The target is a ferritin-like diiron domain-containing protein from Actinomycetes.

Target sequence: MATGETGFTDVEFDLISVQYHSLKAGHDYGQYVRDAENAGRDDIASFFREVMQQDSERAHRCHQYLGEIMSAKGGQPG

Starting antibody Fv: VH: QVQLQQWGAGLLKPSETLSLTCAVYGGSLSGYYWSWIRQPPGKGLEWIGEINQFGITNYNPSLKSRVTMSVDTSKNQFSLKVSSVTAADTAVYFCAREIDDSGTSDVWGKGTTVTVSS VL: QSVLTQPPSASGTPGQRVSISCSGSSSDMYVALVWWYQQLPGTAPKLLIFFNGFRPSGVPDRFSGSKSGTSASLAISGLRSEDEADYYCAALLLDTVTWVFGTGTKVTVL

The predicted pose of the binder on its target:
């Protein structure tokens, strides 16, 4: 999205982008697990499940950091 | 500037399949998720689901058993089907673009009214 | 419990300030980021506020958003007749990666 106004620091934008991409990748890997199982490669399916868990954890950590930063600001970005 | 044009059948009988199409002008399908949102008369917005250029979908859990979305990259279009419709599916249906850094719905179609007779 | 609750209505006279709340009731509802959409009568929703308080280009600065703890708020200062619309908050649910819209608030200009 193009914006005409921003009060975000580079760190906040980076956290938002990492959070979103981690959530989307983790969701997409669910389909990849299914594909690997259908191909008889349970070892690859297990790998994709591990990546999904890591993506989910990363997104939640981003969410926590964003919550801390927004709470410390106490208001509107500038 | 990206614009979305949508169309589909507006009047259905119960048990029929709702089918809507959204065309993307002034931009490409690639790099974004594309969504459908509906709004029953006098009620709020309900996100239905999304699809990308590869056909990867994610659906609202409450609707997912009846929803299918598809994409046609050669026509720069994406589509929604809702099976086994009832009067509860009567709504204005919107298509929208979700941007790639946050999923914000920044461009919306004008809406298509779908009425399911009782 | 994936519900974002808003008051069903709010009203004011021209020039007044109107505030609309948006709150959830579960850990998923303590999201860091809230969006706001404006829907003028008979039209599609339009992005008004993103990331709690940012305005896209073209949205007047009399629209402002904030978030404190579990509650987000949209404020309209200097209320004008063209602000009469429905307003929806929204958030992304982390566990399903799906969007939820708030229950909606009808703003009336008296």
């Amino acid at each position: 999205m193009a914006t005409g106004e921003t009060g975000f620091t580079d760190v906040e934008f980076d956290l938002i982008s990492v959070q979103y991409h981690s959530l989307k990748a983790g969701h997409d890997y669910g389909q990849y697990v299914r594909d690997a199982e259908n191909a008889g490669r349970d070892d690859i399916a297990s790998f994709f499940r591990e990546v999904m868990q890591q993506d989910s954890e990363r997104a939640h950590r981003c969410h926590q950091y964003l919550g801390e930063i927004m709470s410390a600001k106490g208001g509107q970005p500038g | 500037q990206v614009q979305l044009q949508q169309w589909g059948a507006g009047l259905l009988k119960p048990s029929e399949t709702l089918s809507l199409t959204c065309a993307v002008y002034g931009g490409s399908l690639s790099g974004y998720y594309w969504s459908w949102i509906r709004q029953p008369p006098g009620k709020g917005l309900e996100w239905i689901g999304e699809i990308n250029q590869f056909g990867i979908t994610n659906y609202n859990p409450s609707l997912k058993s009846r929803v299918t979305m598809s994409v046609d990259t050669s026509k720069n279009q994406f589509s929604l089907k809702v099976s086994s419709v009832t009067a509860a599916d009567t709504a204005v249906y919107f298509c929208a673009r979700e941007i790639d850094d946050s999923g914000t719905s920044d461009v919306w179609g004008k809406g298509t009214t779908v009425t399911v007779s009782s | 419990q994936s519900v974002l609750t808003q008051p069903p209505s709010a009203s004011g006279t021209p020039g007044q300030r109107v505030s609309i709340s948006c709150s959830g009731s579960s850990s998923d509802m303590y999201v860091a980021l809230v969006w706001w959409y404006q829907q003028l009568p008979g039209t599609a929703p339009k992005l008004l506020i993103f990331f709690n308080g940012f305005r896209p280009s073209g949205v007047p600065d009399r629209f402002s958003g904030s978030k404190s703890g579990t509650s987000a708020s949209l404020a309209i200062s200097g209320l004008r007749s063209e602000d009469e619309a429905d307003y929806y908050c929204a958030a992304l649910l982390l566990d399903t990666v799906t969007w939820v819209f708030g229950t909606g608030t009808k703003v009336t200009v008296l």

Nothing here was measured; every structure and outcome is a computed prediction. Numbering is sequential along each chain, with H: and L: marking the antibody's heavy and light chains and target residues left unprefixed.

## Round 1: L:Phe50Gln

This mutation replaced a framework phenylalanine that had no consistent contact with the target. The variant scored above the starting design and became the parent. The glutamine made no lasting contact either, so the contacts don't explain the gain.

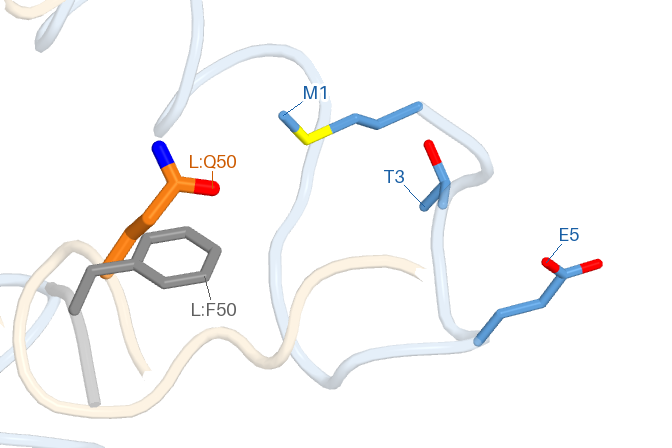
L:Phe50Gln, with the old side chain gray, the new one orange, and target Met1, Thr3 and Glu5 blue. Throughout, dashed lines are the polar contacts of just the one model drawn; the text counts only contacts that most of the models share.

## Round 2: H:Tyr33Arg

In CDR-H1, H:Tyr33 lay against target Lys24 and hydrogen-bonded to Asp28. Changing it to arginine was expected to enhance affinity, and the mutation was kept. The arginine still rested on Lys24 and formed a salt bridge with Asp28, while L:Val97 gained packing and a backbone hydrogen bond to Lys24. These additions probably outweighed the cost of placing a positive charge beside the lysine.

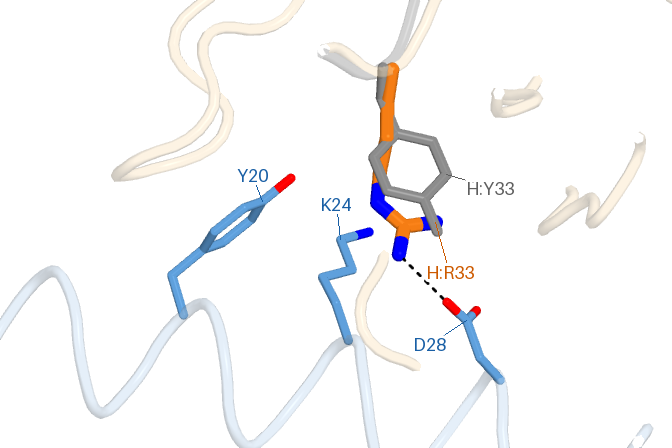
H:Tyr33Arg with target Tyr20, Lys24 and Asp28.

## Round 3: H:Ser102Pro

Proline replaced H:Ser102, a CDR-H3 residue that only grazed target Ile16 and Tyr20. The result was a large predicted loss, and the parent stayed. The variant could not be placed reliably on the target. Proline restricts the backbone, which may have been incompatible with the way this particular parent held its loop.

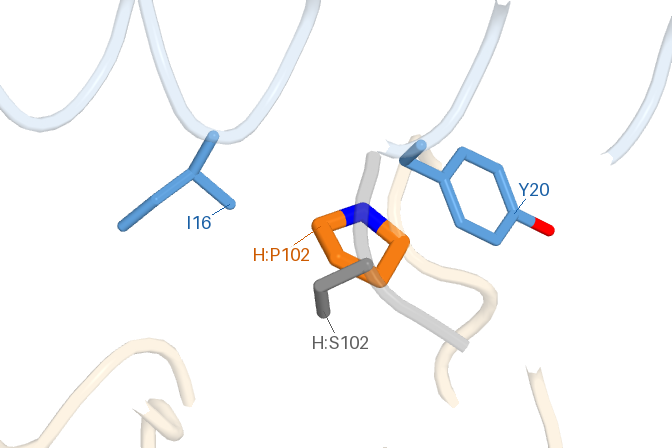
H:Ser102Pro with target Ile16 and Tyr20.

## Round 4: L:Tyr30Asp

L:Tyr30, in CDR-L1, leaned on target His63. Swapping it for aspartate was predicted to be harmless but no improvement, so tyrosine stayed. A backbone hydrogen bond to His63 took the place of the packing, apparently an even trade.

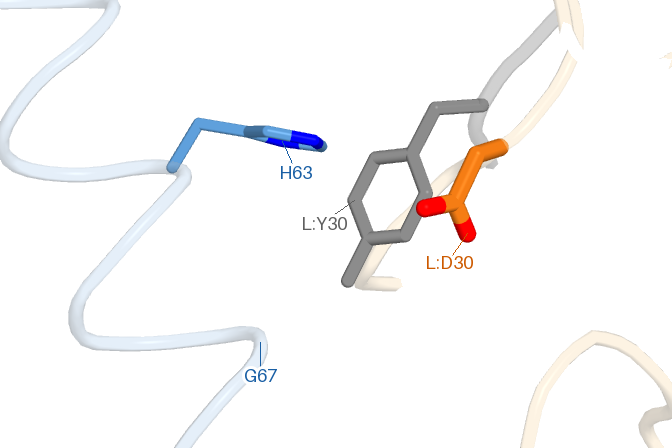
L:Tyr30Asp with target His63 and Gly67.

## Round 5: H:Gly103Asp, L:Val31Gly, L:Leu94Phe

Of the three residues mutated, H:Gly103 brushed target Tyr20, L:Val31 had no regular partner, and L:Leu94 sat against His63. Together the mutations scored above the parent, and all were carried forward.

The antibody shifted on the target. L:Phe94 covered Gln19, Leu23, Ala59 and His60, L:Gly31 made a backbone hydrogen bond to Gln19, and H:Asp103 had no stable contact. H:Glu98 gained a hydrogen bond to Tyr20 and a salt bridge to Lys24, and H:Asp100 settled on Tyr20. Backbone hydrogen bonds from H:Asp100 to His21 and from L:Val97 to Lys24 were lost. The larger ring and flexible glycine may have allowed a better fit, but no single mutation can be credited.

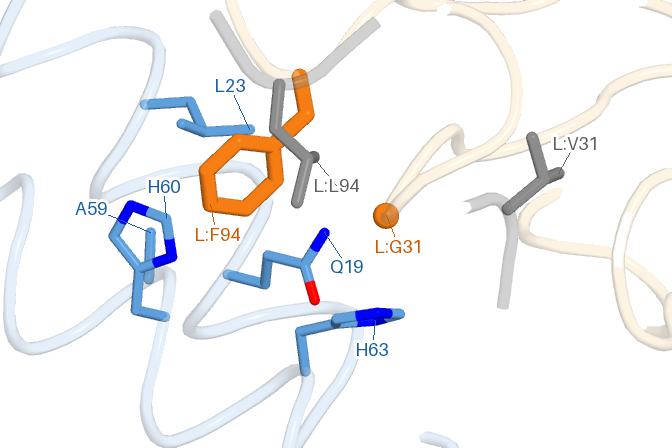
L:Leu94Phe and L:Val31Gly with target Gln19, Leu23, Ala59, His60 and His63.

## Round 6: H:Asp100Tyr

H:Asp100, now resting on target Tyr20, was changed to tyrosine. This was expected to reduce affinity sharply and was dropped. The tyrosine reached Ile16 and Tyr20 and hydrogen-bonded to Gln19, but the pose moved. Although the light chain picked up Thr6, Phe8 and Met70, H:Asp101 lost its hold on Phe13 and Ser17. The bulky ring may have won its contacts at the expense of the overall fit.

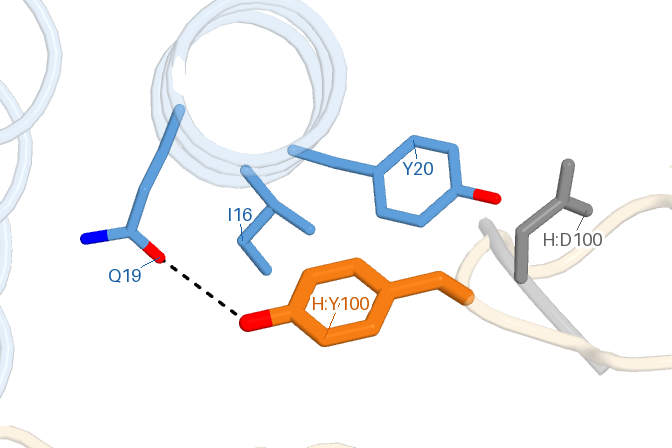
H:Asp100Tyr with target Ile16, Gln19 and Tyr20, the old binder laid onto the new pose.

## Round 7: L:Val97Thr

In CDR-L3, L:Val97 nestled against target Leu23 and Lys24. Threonine there scored far below the parent and was rejected. No dependable pose emerged. Threonine has nearly the shape of valine but swaps a methyl for a hydroxyl, so the likely problem was polarity against a leucine and the hydrocarbon stem of a lysine.

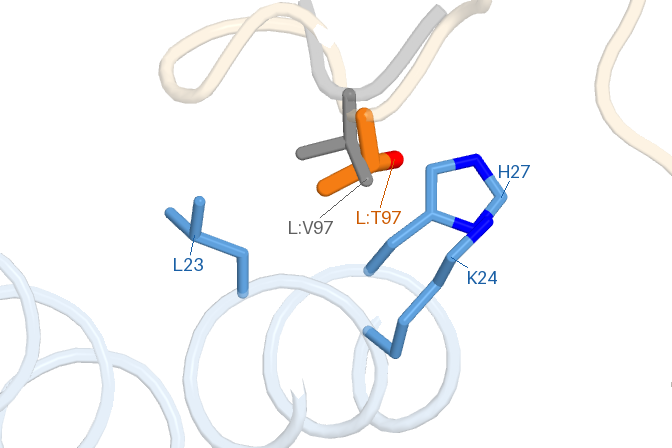
L:Val97Thr with target Leu23, Lys24 and His27, the variant laid onto the parent's pose.

## Round 8: H:Arg33Lys, H:Glu50Asp

Both mutations preserved charge at salt bridges, one from H:Arg33 to target Asp28 and the other from H:Glu50 to Lys24. The pair was predicted to be very harmful and was not kept. The model found no convincing placement for the antibody. Aspartate is shorter than glutamate and lysine lacks arginine's broad guanidinium group, so reach and geometry probably mattered at one or both sites.

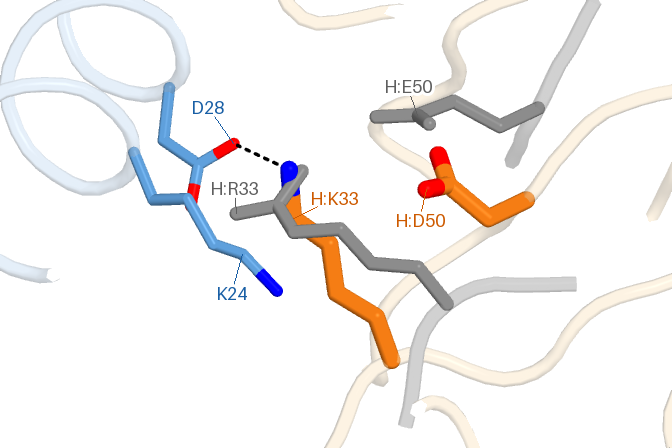
H:Arg33Lys and H:Glu50Asp with target Lys24 and Asp28.

## Round 9: H:Asp103Glu, L:Gln50Phe

H:Asp103 had no stable target contact, and L:Gln50 by now skimmed target Phe13. Lengthening the first and returning the second to phenylalanine gave a predicted gain and a new parent. L:Phe50 packed against Phe13, H:Glu103 remained unengaged, and H:Asp101 lost its contact with His21. The aromatic pairing is a plausible cause, though this round did not isolate it. Phenylalanine had lacked that partner in round 1, before the pose shifted.

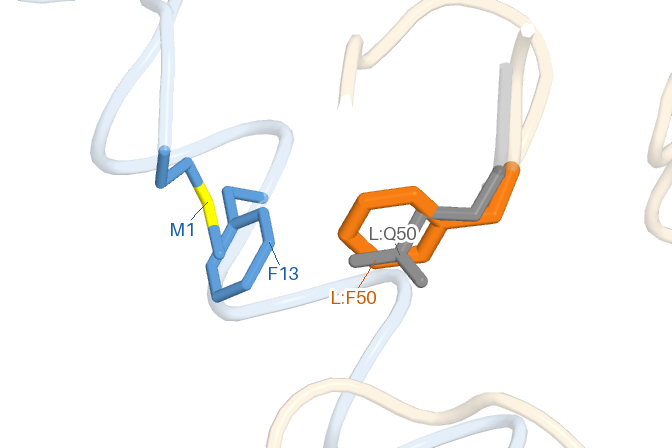
L:Gln50Phe with target Met1 and Phe13.

## Round 10: H:Ser102Pro

The mutation from round 3 came up again, in a parent where H:Ser102 had no persistent target contact. It was predicted to be helpful and was retained. The proline sat on target Phe13, and L:Phe54 gained Glu12. Meanwhile H:Asp101 gave up Phe13 and its hydrogen bond to Ser17, and H:Ile56 left Tyr32. The intervening mutations, including those at neighbouring H:103, had presumably positioned the loop so that proline could fit.

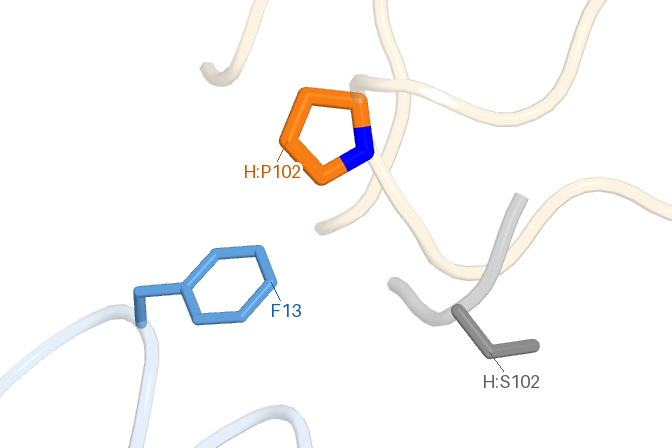
H:Ser102Pro with target Phe13, the old binder laid onto the new pose.

## Round 11: L:Val97Asn

Asparagine replaced L:Val97, which now touched target Leu23, Lys24 and His27. The variant scored below the parent and was set aside. Asparagine made only glancing contact with those residues, and H:Asn58 lost its hydrogen bond to His27. As with threonine, a polar side chain seemed a poor match for this patch.

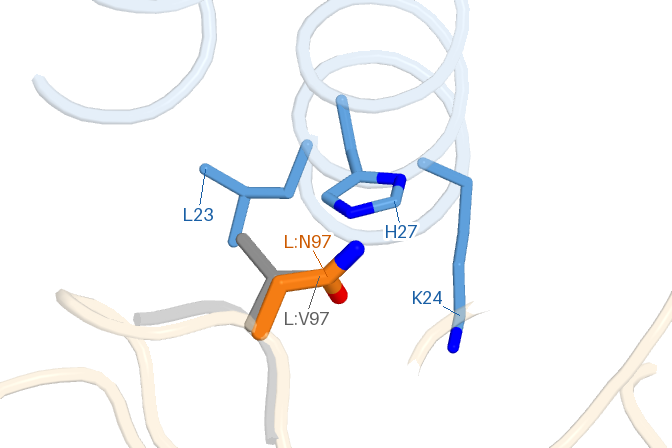
L:Val97Asn with target Leu23, Lys24 and His27.

## Round 12: H:Arg33Tyr, H:Asp100Tyr, L:Trp99His

Beforehand, H:Arg33 bridged to target Asp28 and lay along Lys24, H:Asp100 contacted Tyr20, and L:Trp99 just reached Lys24. The combination brought a predicted loss, leaving the parent unchanged.

H:Tyr33 kept Lys24 but offered Asp28 only a hydrogen bond. H:Tyr100 met Tyr20 and His21, L:His99 hydrogen-bonded to Lys24, and packing appeared between H:Glu98 and Tyr20 and between L:Phe54 and Phe8. Rounds 2 and 6 make both heavy-chain mutations suspects, while the histidine's own effect is unknown.

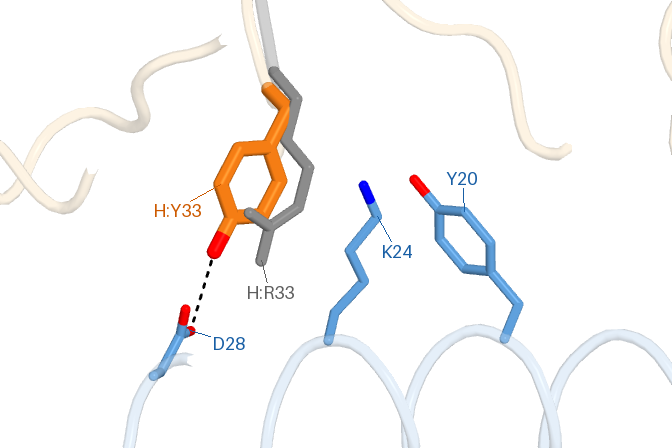
H:Arg33Tyr with target Tyr20, Lys24 and Asp28.

## Round 13: L:Phe50Thr

L:Phe50, lying against target Phe13, was mutated to threonine. A large drop in affinity was predicted, so phenylalanine stayed. Threonine made no lasting contact, L:Phe51 lost Phe13 and Ser17, and L:Phe54 lost Glu12, although H:Ile56 regained Tyr32. In this pose, the framework ring appeared both to touch the target and to support the adjacent CDR-L2 contacts.

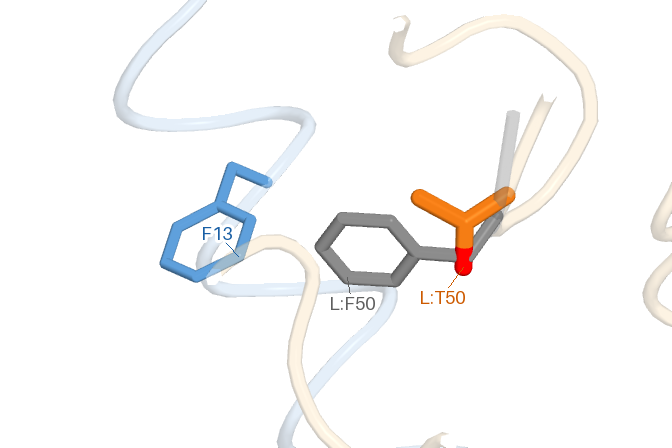
L:Phe50Thr with target Phe13.

## Round 14: H:Asp100Ser, L:Phe51Ala, L:Phe94His

In the parent, H:Asp100 touched target Tyr20; L:Phe51 spanned Phe13, Ile16, Ser17 and Tyr20; and L:Phe94 covered Gln19, Leu23, Ala59 and His60. The triple mutant scored far below it and was discarded.

H:Ser100 still met Tyr20, but L:Ala51 kept only Ile16 and L:His94 only Leu23. New packing elsewhere, on Gln19, Tyr20 and Tyr32, did not compensate. Lost hydrophobic coverage at the two light-chain sites is the likeliest explanation, though their shares cannot be separated.

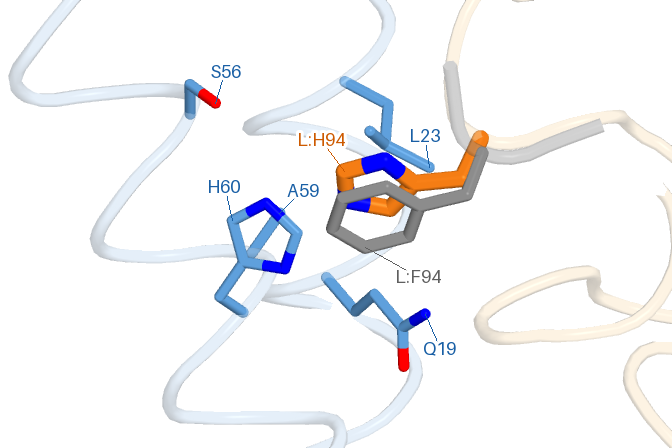
L:Phe94His with target Gln19, Leu23, Ser56, Ala59 and His60.

## Round 15: L:Tyr30Asp, L:Phe51Leu, L:Asp95Asn

L:Tyr30 lay against target His60 and His63 and hydrogen-bonded to His60. L:Phe51 held its patch from Phe13 to Tyr20, and L:Asp95 had no regular partner. Mutating all three was predicted to be strongly harmful, and the parent stood.

L:Asp30 hydrogen-bonded to His63, L:Leu51 reached only Ile16 and Tyr20, and L:Asn95 stayed free. H:Ile56 gained Tyr32, but H:Pro102 and L:Phe50 both left Phe13, and L:Leu33 left Ile16. Since L:Tyr30Asp had been neutral in round 4, suspicion falls on the leucine, although that test used an earlier parent.

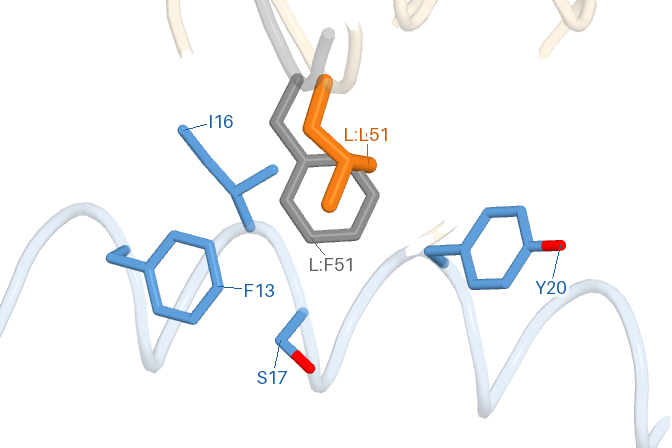
L:Phe51Leu with target Phe13, Ile16, Ser17 and Tyr20.

## Round 16: L:Leu33Ile

L:Leu33, in contact with target Ile16 and Tyr20, became its isomer isoleucine. The variant scored about level with the parent and was not adopted. Isoleucine kept both contacts and added Gln19, suggesting that either aliphatic shape filled the space adequately.

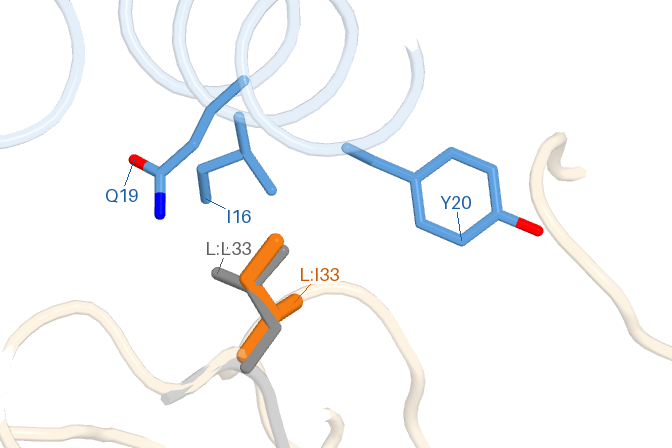
L:Leu33Ile with target Ile16, Gln19 and Tyr20.

## Round 17: H:Arg33Ala, L:Gly31Ser, L:Phe51Ile

H:Arg33 supplied the salt bridge to target Asp28, L:Gly31 the backbone hydrogen bond to Gln19, and L:Phe51 the packing from Phe13 to Tyr20. Replacing them together was expected to reduce affinity greatly, and none of the mutations was kept. There was no trustworthy pose to inspect. Removing a salt bridge and a broad aromatic contact at once could account for the loss, but the individual effects remain unresolved.

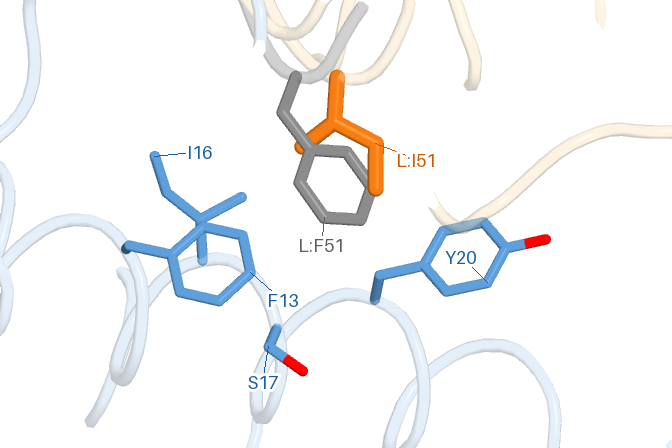
L:Phe51Ile with target Phe13, Ile16, Ser17 and Tyr20.

## Round 18: L:Tyr30Leu, L:Val97Leu

Leucine replaced both L:Tyr30, on target His60 and His63, and L:Val97, on Leu23, Lys24 and His27. The outcome was a predicted loss, so the parent remained. L:Leu30 merely brushed His63, and L:Leu97 held Leu23 and His27 but not Lys24. L:Leu92 also left Lys24 and H:Asn58 lost its hydrogen bond to His27, while H:Ile56 gained Tyr32. The missing tyrosine, the extra bulk at L:97, or both could be responsible.

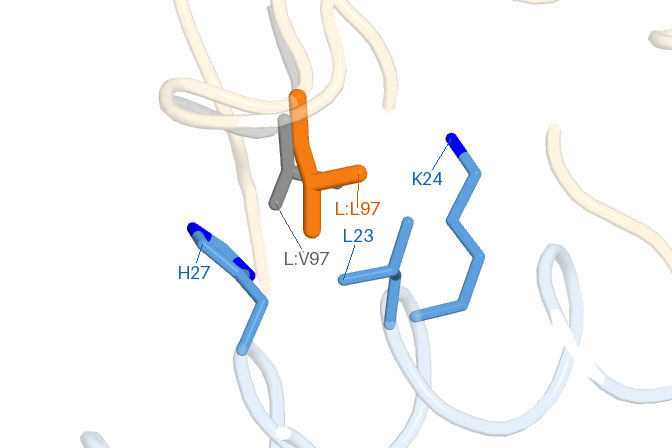
L:Val97Leu with target Leu23, Lys24 and His27.

## The final design and what the predictions favor

The best design was the parent from round 10, which scored far above the start. It carried H:Tyr33Arg, H:Ser102Pro, H:Gly103Glu, L:Val31Gly and L:Leu94Phe, with L:Phe50 restored.

Final sequence: VH: QVQLQQWGAGLLKPSETLSLTCAVYGGSLSGYRWSWIRQPPGKGLEWIGEINQFGITNYNPSLKSRVTMSVDTSKNQFSLKVSSVTAADTAVYFCAREIDDPETSDVWGKGTTVTVSS VL: QSVLTQPPSASGTPGQRVSISCSGSSSDMYGALVWWYQQLPGTAPKLLIFFNGFRPSGVPDRFSGSKSGTSASLAISGLRSEDEADYYCAALLFDTVTWVFGTGTKVTVL

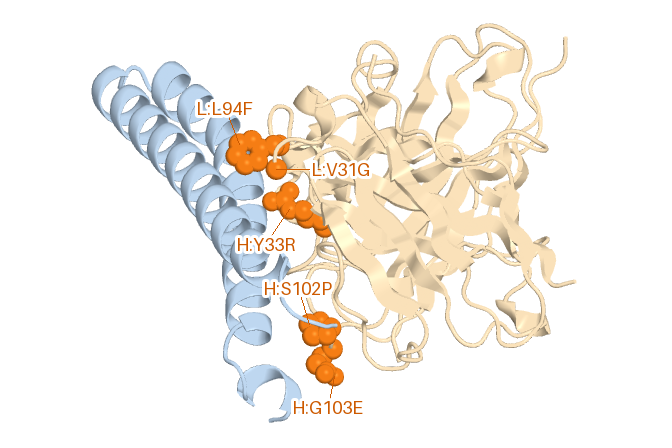
The final complex, with the target pale blue, the binder pale orange, and side chains that differ from the start as orange spheres.

The predictions favor broad hydrophobic coverage of the target's helical face at Phe13, Ile16, Tyr20 and Leu23. In the final pose, that means phenylalanine at L:50 and, on evidence from combined mutations, at L:51 and L:94. Proline at H:102 adds to the cover on Phe13, and L:33 accepts leucine or isoleucine. L:97 does best with compact, nonpolar valine.

Around target Lys24 and Asp28, they favor long charged side chains, with H:Arg33 pairing with Asp28 and both H:Glu50 and H:Glu98 with Lys24. Hydrogen bonds from H:Asn58 to His27, L:Tyr30 to His60 and the L:Gly31 backbone to Gln19 flank these contacts.

They disfavor polar residues at L:97, tyrosine at H:100, smaller replacements for the light-chain phenylalanines at L:50 and L:51, and shortening H:33 and H:50 together even with charge preserved. The preferences at L:50 and H:102 reversed as the design changed, so those positions are worth retesting whenever the modelled pose moves.